# Side-chain replacements in a neuroglobin minibinder

The target is neuroglobin from Sauria.

Target sequence: MESGMLSRTQQALIRESWRRVSGSPVQHGVVLFSRLFDLDPDLLPLFQYNCKRFASPQECLAAPEFLDHIRKVMLVIDAAVSHLEDLPCLEEYLCNLGKKHQAVGVKVESFSTVGESLLYMLEKCLGAAFSPDVREAWIELYSAVVKAMQRGWEVLPEGD

Starting binder sequence: GIREAKELLFRILFNPDDEDSEEDIREYRRLLRNMSEEEQRLIQAFGEYLSFISPFYYFYLRQ

Here is the predicted structure of the unmutated complex.
Amino acid sequence: MESGMLSRTQQALIRESWRRVSGSPVQHGVVLFSRLFDLDPDLLPLFQYNCKRFASPQECLAAPEFLDHIRKVMLVIDAAVSHLEDLPCLEEYLCNLGKKHQAVGVKVESFSTVGESLLYMLEKCLGAAFSPDVREAWIELYSAVVKAMQRGWEVLPEGD
Amino acid sequence: GIREAKELLFRILFNPDDEDSEEDIREYRRLLRNMSEEEQRLIQAFGEYLSFISPFYYFYLRQ
């Protein structure tokens, strides 16, 4: 029961790998978002601050307002890493979040460009220390979250 | 437009209180139906971006 979504070994791998990143969160967040904009260019025009549009990802990644956004995203991930053992307690919250995703038509999938960009940043930061086991642990974390959200998506009665 | 749809989507996916979300969801769906195919692709990308972060936002709120 207590080891349902992630093993204790996987939790340790996630915490240790994240510790290498969290000392310089904005620096590593810039690597993440640079990759994200490469993979999903449609995201760039969606980030505008004080009526300012960015002509390029490079301009966006230099903007103080976007760096503040990056900082918040990294704090959210840091908080999640700090509470990995509490994931099983979030099933009701995640189920409800899945229902909201269904209501707005945003699919919940086990693969995402944000997730791939996070893995890319971890690989760049850790180099050889980014082992297949570390990579799998991060993938399993997101997969467990997605599965709980997909249950919320699937709980609603179909037309039967 | 897109700016309003982004704001609604953020409130819906990051708001823990479902009762406050129903009006926002209805308005979001109305805006989406009036968007071009290109605009719908853009807002879908934003939703997918938010969907990665929103599950973990719970821990941030509790700190």

All structures and binding outcomes here are computed predictions, and none has been measured.

## Candidate 1: D17E and S21A

Binder Asp17 grazes target Lys100, and binder Ser21 hydrogen-bonds to it. D17E with S21A makes predicted binding about the same, so the starting design remains the current lead. Neither Glu17 nor Ala21 keeps a steady contact, suggesting that the serine's hydrogen bond is dispensable.

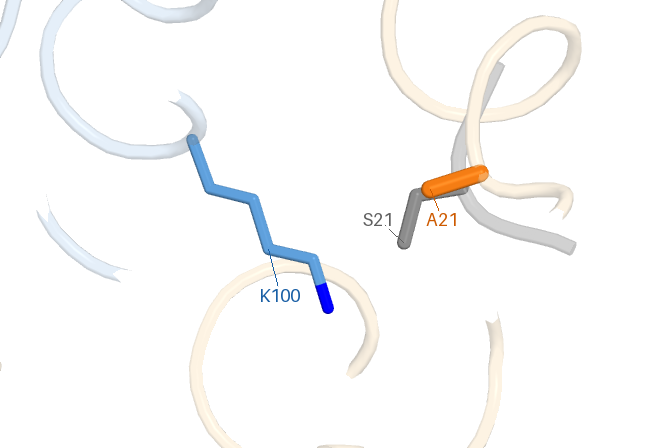
S21A beside target Lys100, with the old side chain gray, the new one orange and the target blue. Throughout, dashed lines are the polar contacts of just the one model drawn; the text goes by what most predictions agree on, which may be fewer bonds.

## Candidate 2: Y49F

Binder Tyr49 packs against target Phe33, Leu36, Leu43, Phe47 and His69, and hydrogen-bonds to His69. Predicted binding with Y49F worsens, and the replacement is dropped. Phe49 keeps much of the hydrophobic packing and reaches target Val114, but loses Leu43 and His69. The tyrosine hydroxyl probably anchors the ring to the histidine.

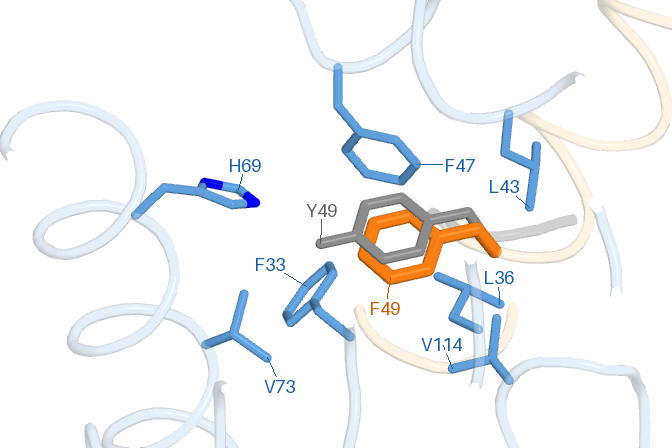
Y49F among target Phe33, Leu36, Phe47 and His69.

## Candidate 3: I53K

Binder Ile53 rests against target Val76. The modelled interface with I53K is far worse than that of the current lead, which stays. No reliable bound arrangement emerges, plausibly because burying a charged lysine against a hydrophobic surface is costly.

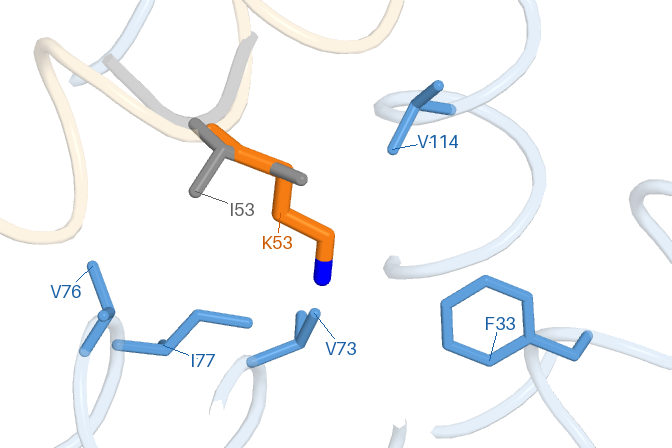
I53K overlaid on the earlier design's pose, near target Val73, Val76 and Ile77.

## Candidate 4: I25L and S51W

Binder Ile25 contacts target Ala103, and binder Ser51 lies against target His101. Following I25L and S51W, the binder is expected to bind far less tightly, and both are discarded. Leu25 adds target Val104, while Trp51 extends to Val108, Val146 and Met149. Binder Ile12 and Ser21 lose contacts with target Lys100. The bulky indole may force the binder out of position, though neither replacement is tested alone.

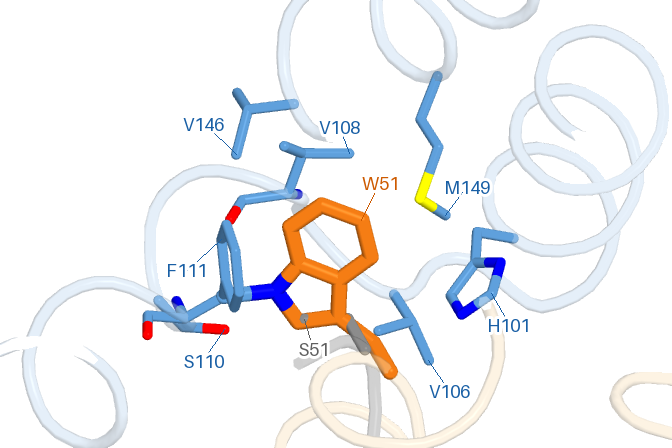
S51W among target His101, Val108, Val146 and Met149.

## Candidate 5: S54L and Y57L

Binder Ser54 touches target Leu97 and makes a backbone hydrogen bond to Tyr93, while binder Tyr57 only brushes target Val76. The S54L, Y57L variant is predicted to lower affinity and is set aside. Leu57 packs against Val76, and Leu54 keeps Leu97 but loses the hydrogen bond. Binder Ile12 and Asn15 also lose backbone bonds to target Lys100, hinting that the binder shifts to accommodate the pair.

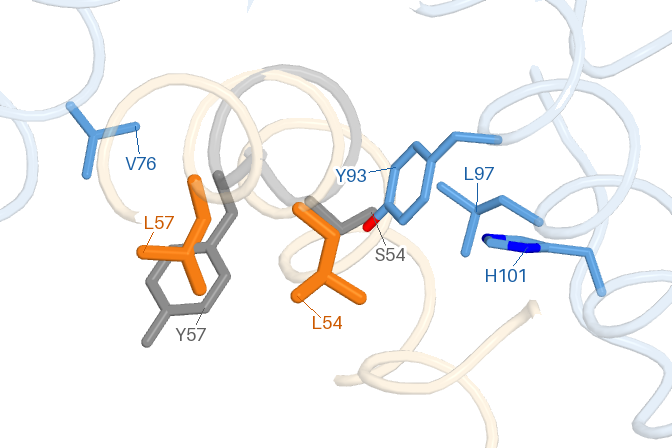
S54L and Y57L near target Val76, Tyr93 and Leu97.

## Candidate 6: I12Y and S54V

Binder Ile12 packs against target Lys100 and Val104, with a backbone hydrogen bond to Lys100. Binder Ser54 contacts target Tyr93 and Leu97. I12Y with S54V makes predicted binding much weaker, so the current lead stands. Tyr12 preserves the isoleucine's contacts, but Val54 loses the bond to Tyr93, and binder Glu48 ends up near the like-charged target Glu109. Position 54 may suit a small residue, although both replacements there come with a second change.

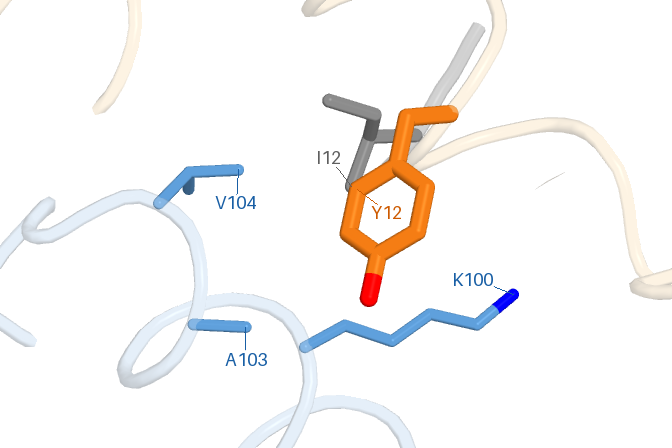
I12Y beside target Lys100, Ala103 and Val104.

## Candidate 7: I12E and Q63M

Binder Ile12 covers target Lys100 and Val104, and the binder's terminal Gln63 touches target Ala79. Computed binding with I12E and Q63M worsens sharply, and neither is kept. The complex cannot be modelled with confidence. Glutamate could in principle pair with Lys100, but is probably a poor cover for Val104. The methionine's share of the loss is unknown.

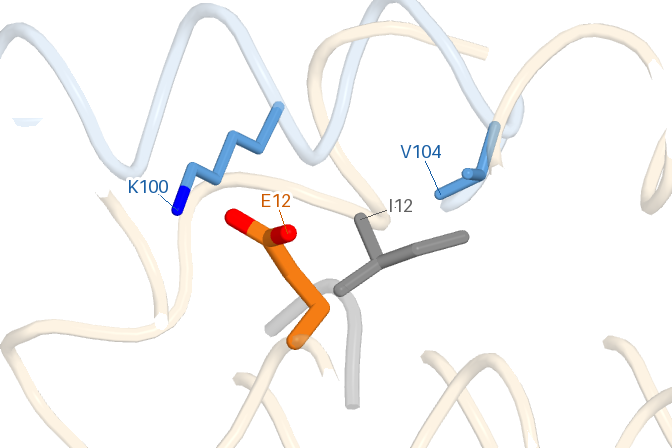
I12E overlaid on the earlier design's pose, beside target Lys100 and Val104.

## Candidate 8: N15Y and G47L

Binder Asn15 makes a backbone hydrogen bond to target Lys100, and binder Gly47 just reaches target Val106. The predicted interface with N15Y and G47L is worse than that of the current lead, which is retained. Tyr15 finds no steady partner, while Leu47 packs against target Val104 and Val106. Binder Ser51 loses target His101, so the added bulk may disturb the neighboring fit.

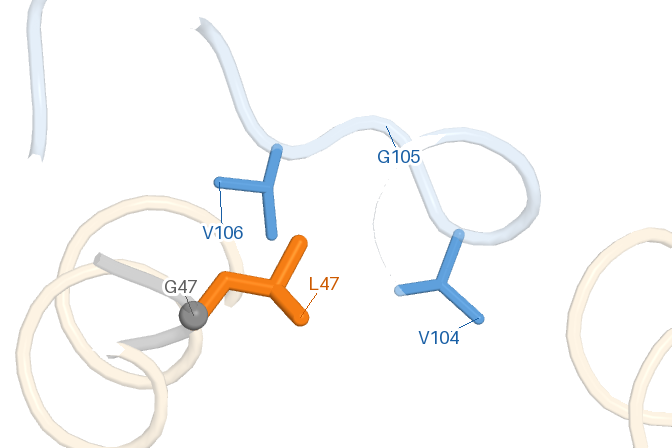
G47L beside target Val104, Gly105 and Val106.

## Candidate 9: Y49Q

Binder Tyr49 occupies the hydrophobic pocket around target Phe33, Leu36 and Phe47 and bonds to His69. Following Y49Q, the binder is expected to hold the target less tightly, so tyrosine stays. Gln49 touches only target Leu43 and Val114. Taken with Y49F, this suggests that the site needs both the ring and its hydroxyl.

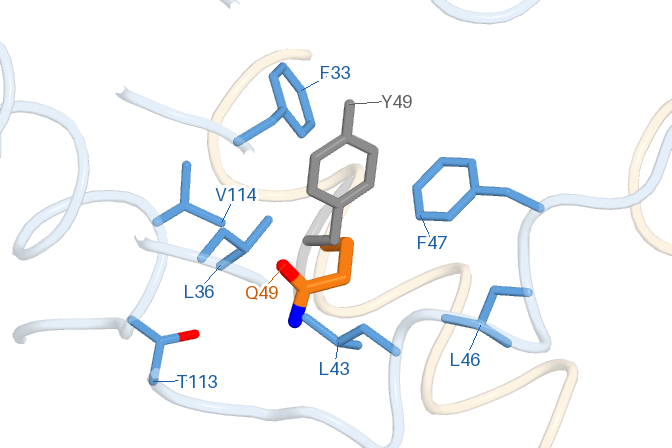
Y49Q among target Phe33, Leu43, Phe47 and Val114.

## Candidate 10: R29H and F46I

Binder Arg29 hydrogen-bonds to the backbone of target Ala103, and binder Phe46 packs against target Leu46. The R29H, F46I variant has lower predicted affinity and is not carried forward. His29 keeps the bond and adds target Val104, and Ile46 still meets Leu46. These contacts do not explain the decline.

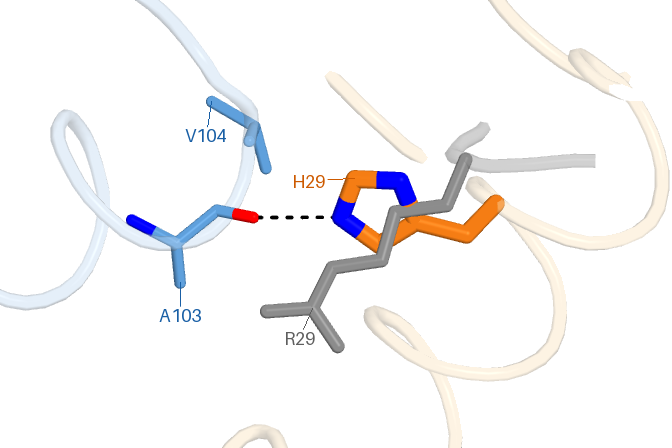
R29H beside target Ala103 and Val104.

## Candidate 11: L9F

Binder Leu9, in the first helix, sits against target Val104. L9F makes modelled binding weaker and is dropped. Phe9 keeps Val104 and adds target Val106, but contacts change well beyond it: binder Lys6 stops packing against target Leu46, and binder Phe52 leaves target Gly115. The larger ring may nudge the whole binder into a poorer fit.

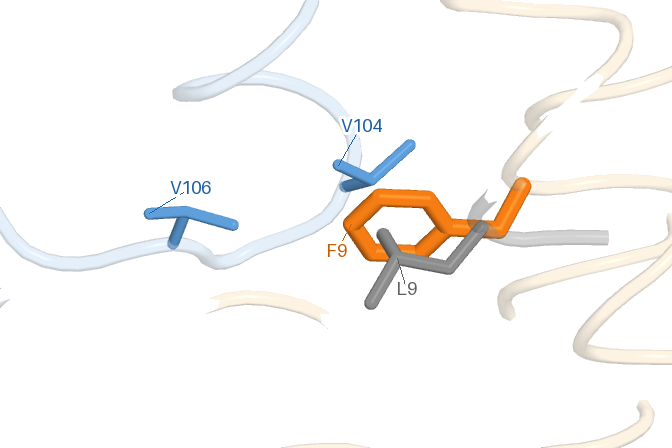
L9F beside target Val104 and Val106.

## Candidate 12: D24Y and A45K

Binder Asp24 has no steady target contact, and binder Ala45 barely reaches target Asp40, Asp42 and Leu43. Predicted binding with D24Y and A45K improves, and this candidate becomes the current lead. Lys45 packs along those target residues and Leu46, and forms a salt bridge with Asp40, while Tyr24 finds no stable partner. The binder's loop also shifts, with Pro16 meeting target Tyr93, Asn96 and Leu97 as backbone bonds to Lys100 are lost. A long cationic side chain plausibly suits this acidic patch, but its effect is not isolated.

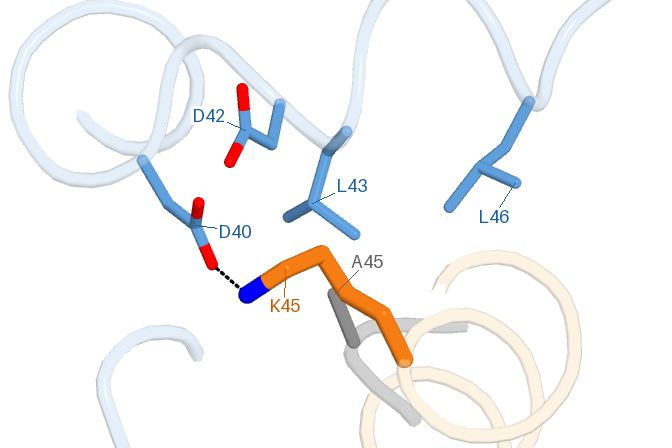
A45K among target Asp40, Asp42, Leu43 and Leu46.

## Candidate 13: E48R and P55G

Binder Glu48 grazes target Val106 and Lys107, while binder Pro55, within the third helix, packs against target Leu97, Val145 and Met149. The computed interface with E48R and P55G is better than that of the current lead, and both are carried forward. Arg48 and Gly55 touch the target only lightly. However, binder Ser51 gains a hydrogen bond to target His101, and binder Phe46 reaches target Phe47. Removing proline may let the helix settle, or reversing the charge may help near target Glu109.

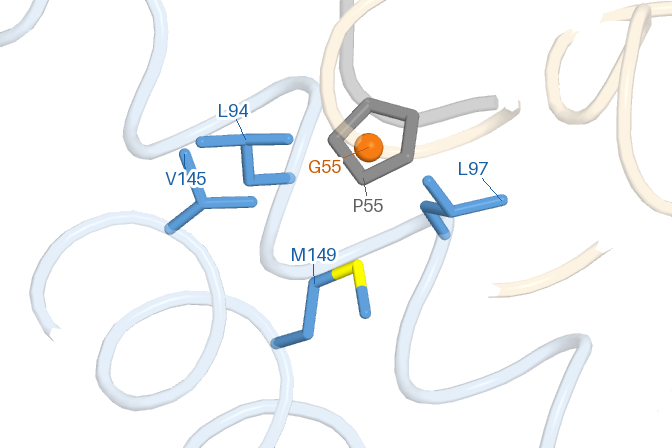
P55G near target Leu94, Leu97, Val145 and Met149.

## Candidate 14: S21D and Y49F

Binder Ser21 now barely contacts target Lys100, while binder Tyr49 remains in its pocket, bonded to target His69. Following S21D and Y49F, the binder is predicted to bind less tightly, and the current lead is unchanged. Asp21 forms a salt bridge with Lys100, but Phe49 again loses His69, and binder Pro16 leaves target Tyr93 and Leu97. Since Y49F alone weakens the earlier prediction, the missing hydroxyl is the likelier cause.

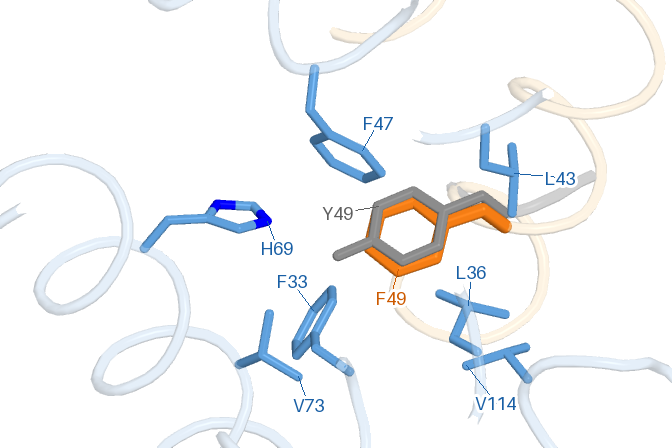
Y49F among target Phe33, Phe47, His69 and Val114.

## Candidate 15: L61K

Binder Leu61, near the end of the third helix, has no steady target contact. Variant L61K is predicted to enhance affinity and becomes the current lead. Lys61 also lacks a stable partner, and some packing elsewhere is lost, so the contacts do not account for the gain. Lysine may simply suit a position facing away from the target.

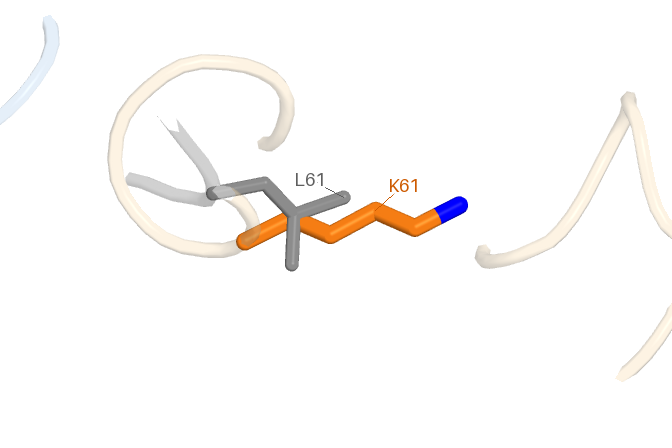
L61K, with no target residue close enough to be drawn.

## Candidate 16: K45M and F56L

Binder Lys45 forms a salt bridge with target Asp40 and lies along Asp42 and Leu43. Binder Phe56 packs against target Ala80, Leu141 and Tyr142. K45M with F56L leaves predicted binding about the same, and the current lead stays. Met45 keeps Asp42 and Leu43 but loses the bridge, while Leu56 contacts target Ile77 and Ala80. Binder Arg48 gains a salt bridge with target Glu109, which may compensate. Alternatively, packing at position 45 may matter as much as charge.

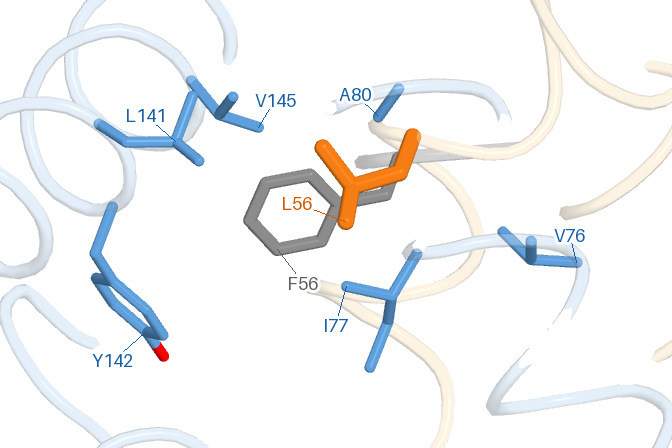
F56L among target Ile77, Ala80, Leu141 and Tyr142.

## The final design

The best design is candidate 15, which carries D24Y, A45K, E48R, P55G and L61K. It is predicted to bind far better than the starting design, with a confidently modelled interface.

Final binder sequence: GIREAKELLFRILFNPDDEDSEEYIREYRRLLRNMSEEEQRLIQKFGRYLSFISGFYYFYKRQ

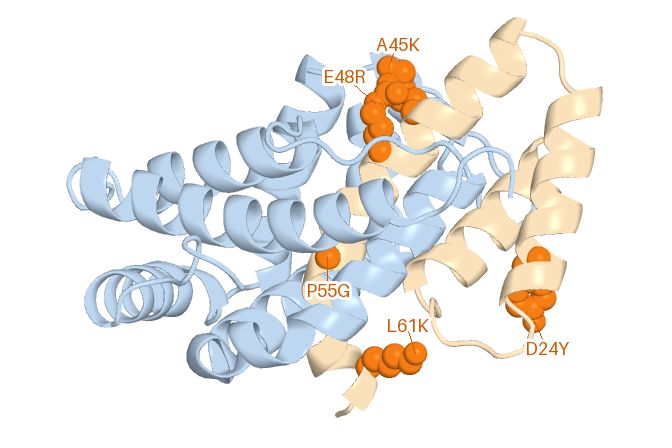
The final complex, with the target pale blue, the binder pale orange and side chains that differ from the start as orange spheres.

## What this target wants from a binder

The predictions favor a third helix that presents hydrophobic and aromatic side chains. The clearest preference is for binder Tyr49, with its ring against target Phe33, Leu36 and Phe47 and a hydrogen bond to His69. Binder Ile53 should stay nonpolar beside target Val73 and Val76. Binder Phe52, Phe56 and Tyr57 through Tyr60 extend this surface, though most are not varied here.

Paired replacements give more tentative support to small residues at binder positions 51, 54 and 55, and to a long side chain at 45, where lysine can reach target Asp40. Binder Leu9 and Ile12 appear well sized for target Val104. Away from the interface, lysine is favored over leucine at binder position 61.

The predictions argue against charge at binder position 53 and probably 12, loss of the Tyr49 hydroxyl, and extra bulk at 9 and probably 47 and 51. Added contacts alone are a poor guide, since several larger side chains reach more of the target in candidates whose predicted binding falls.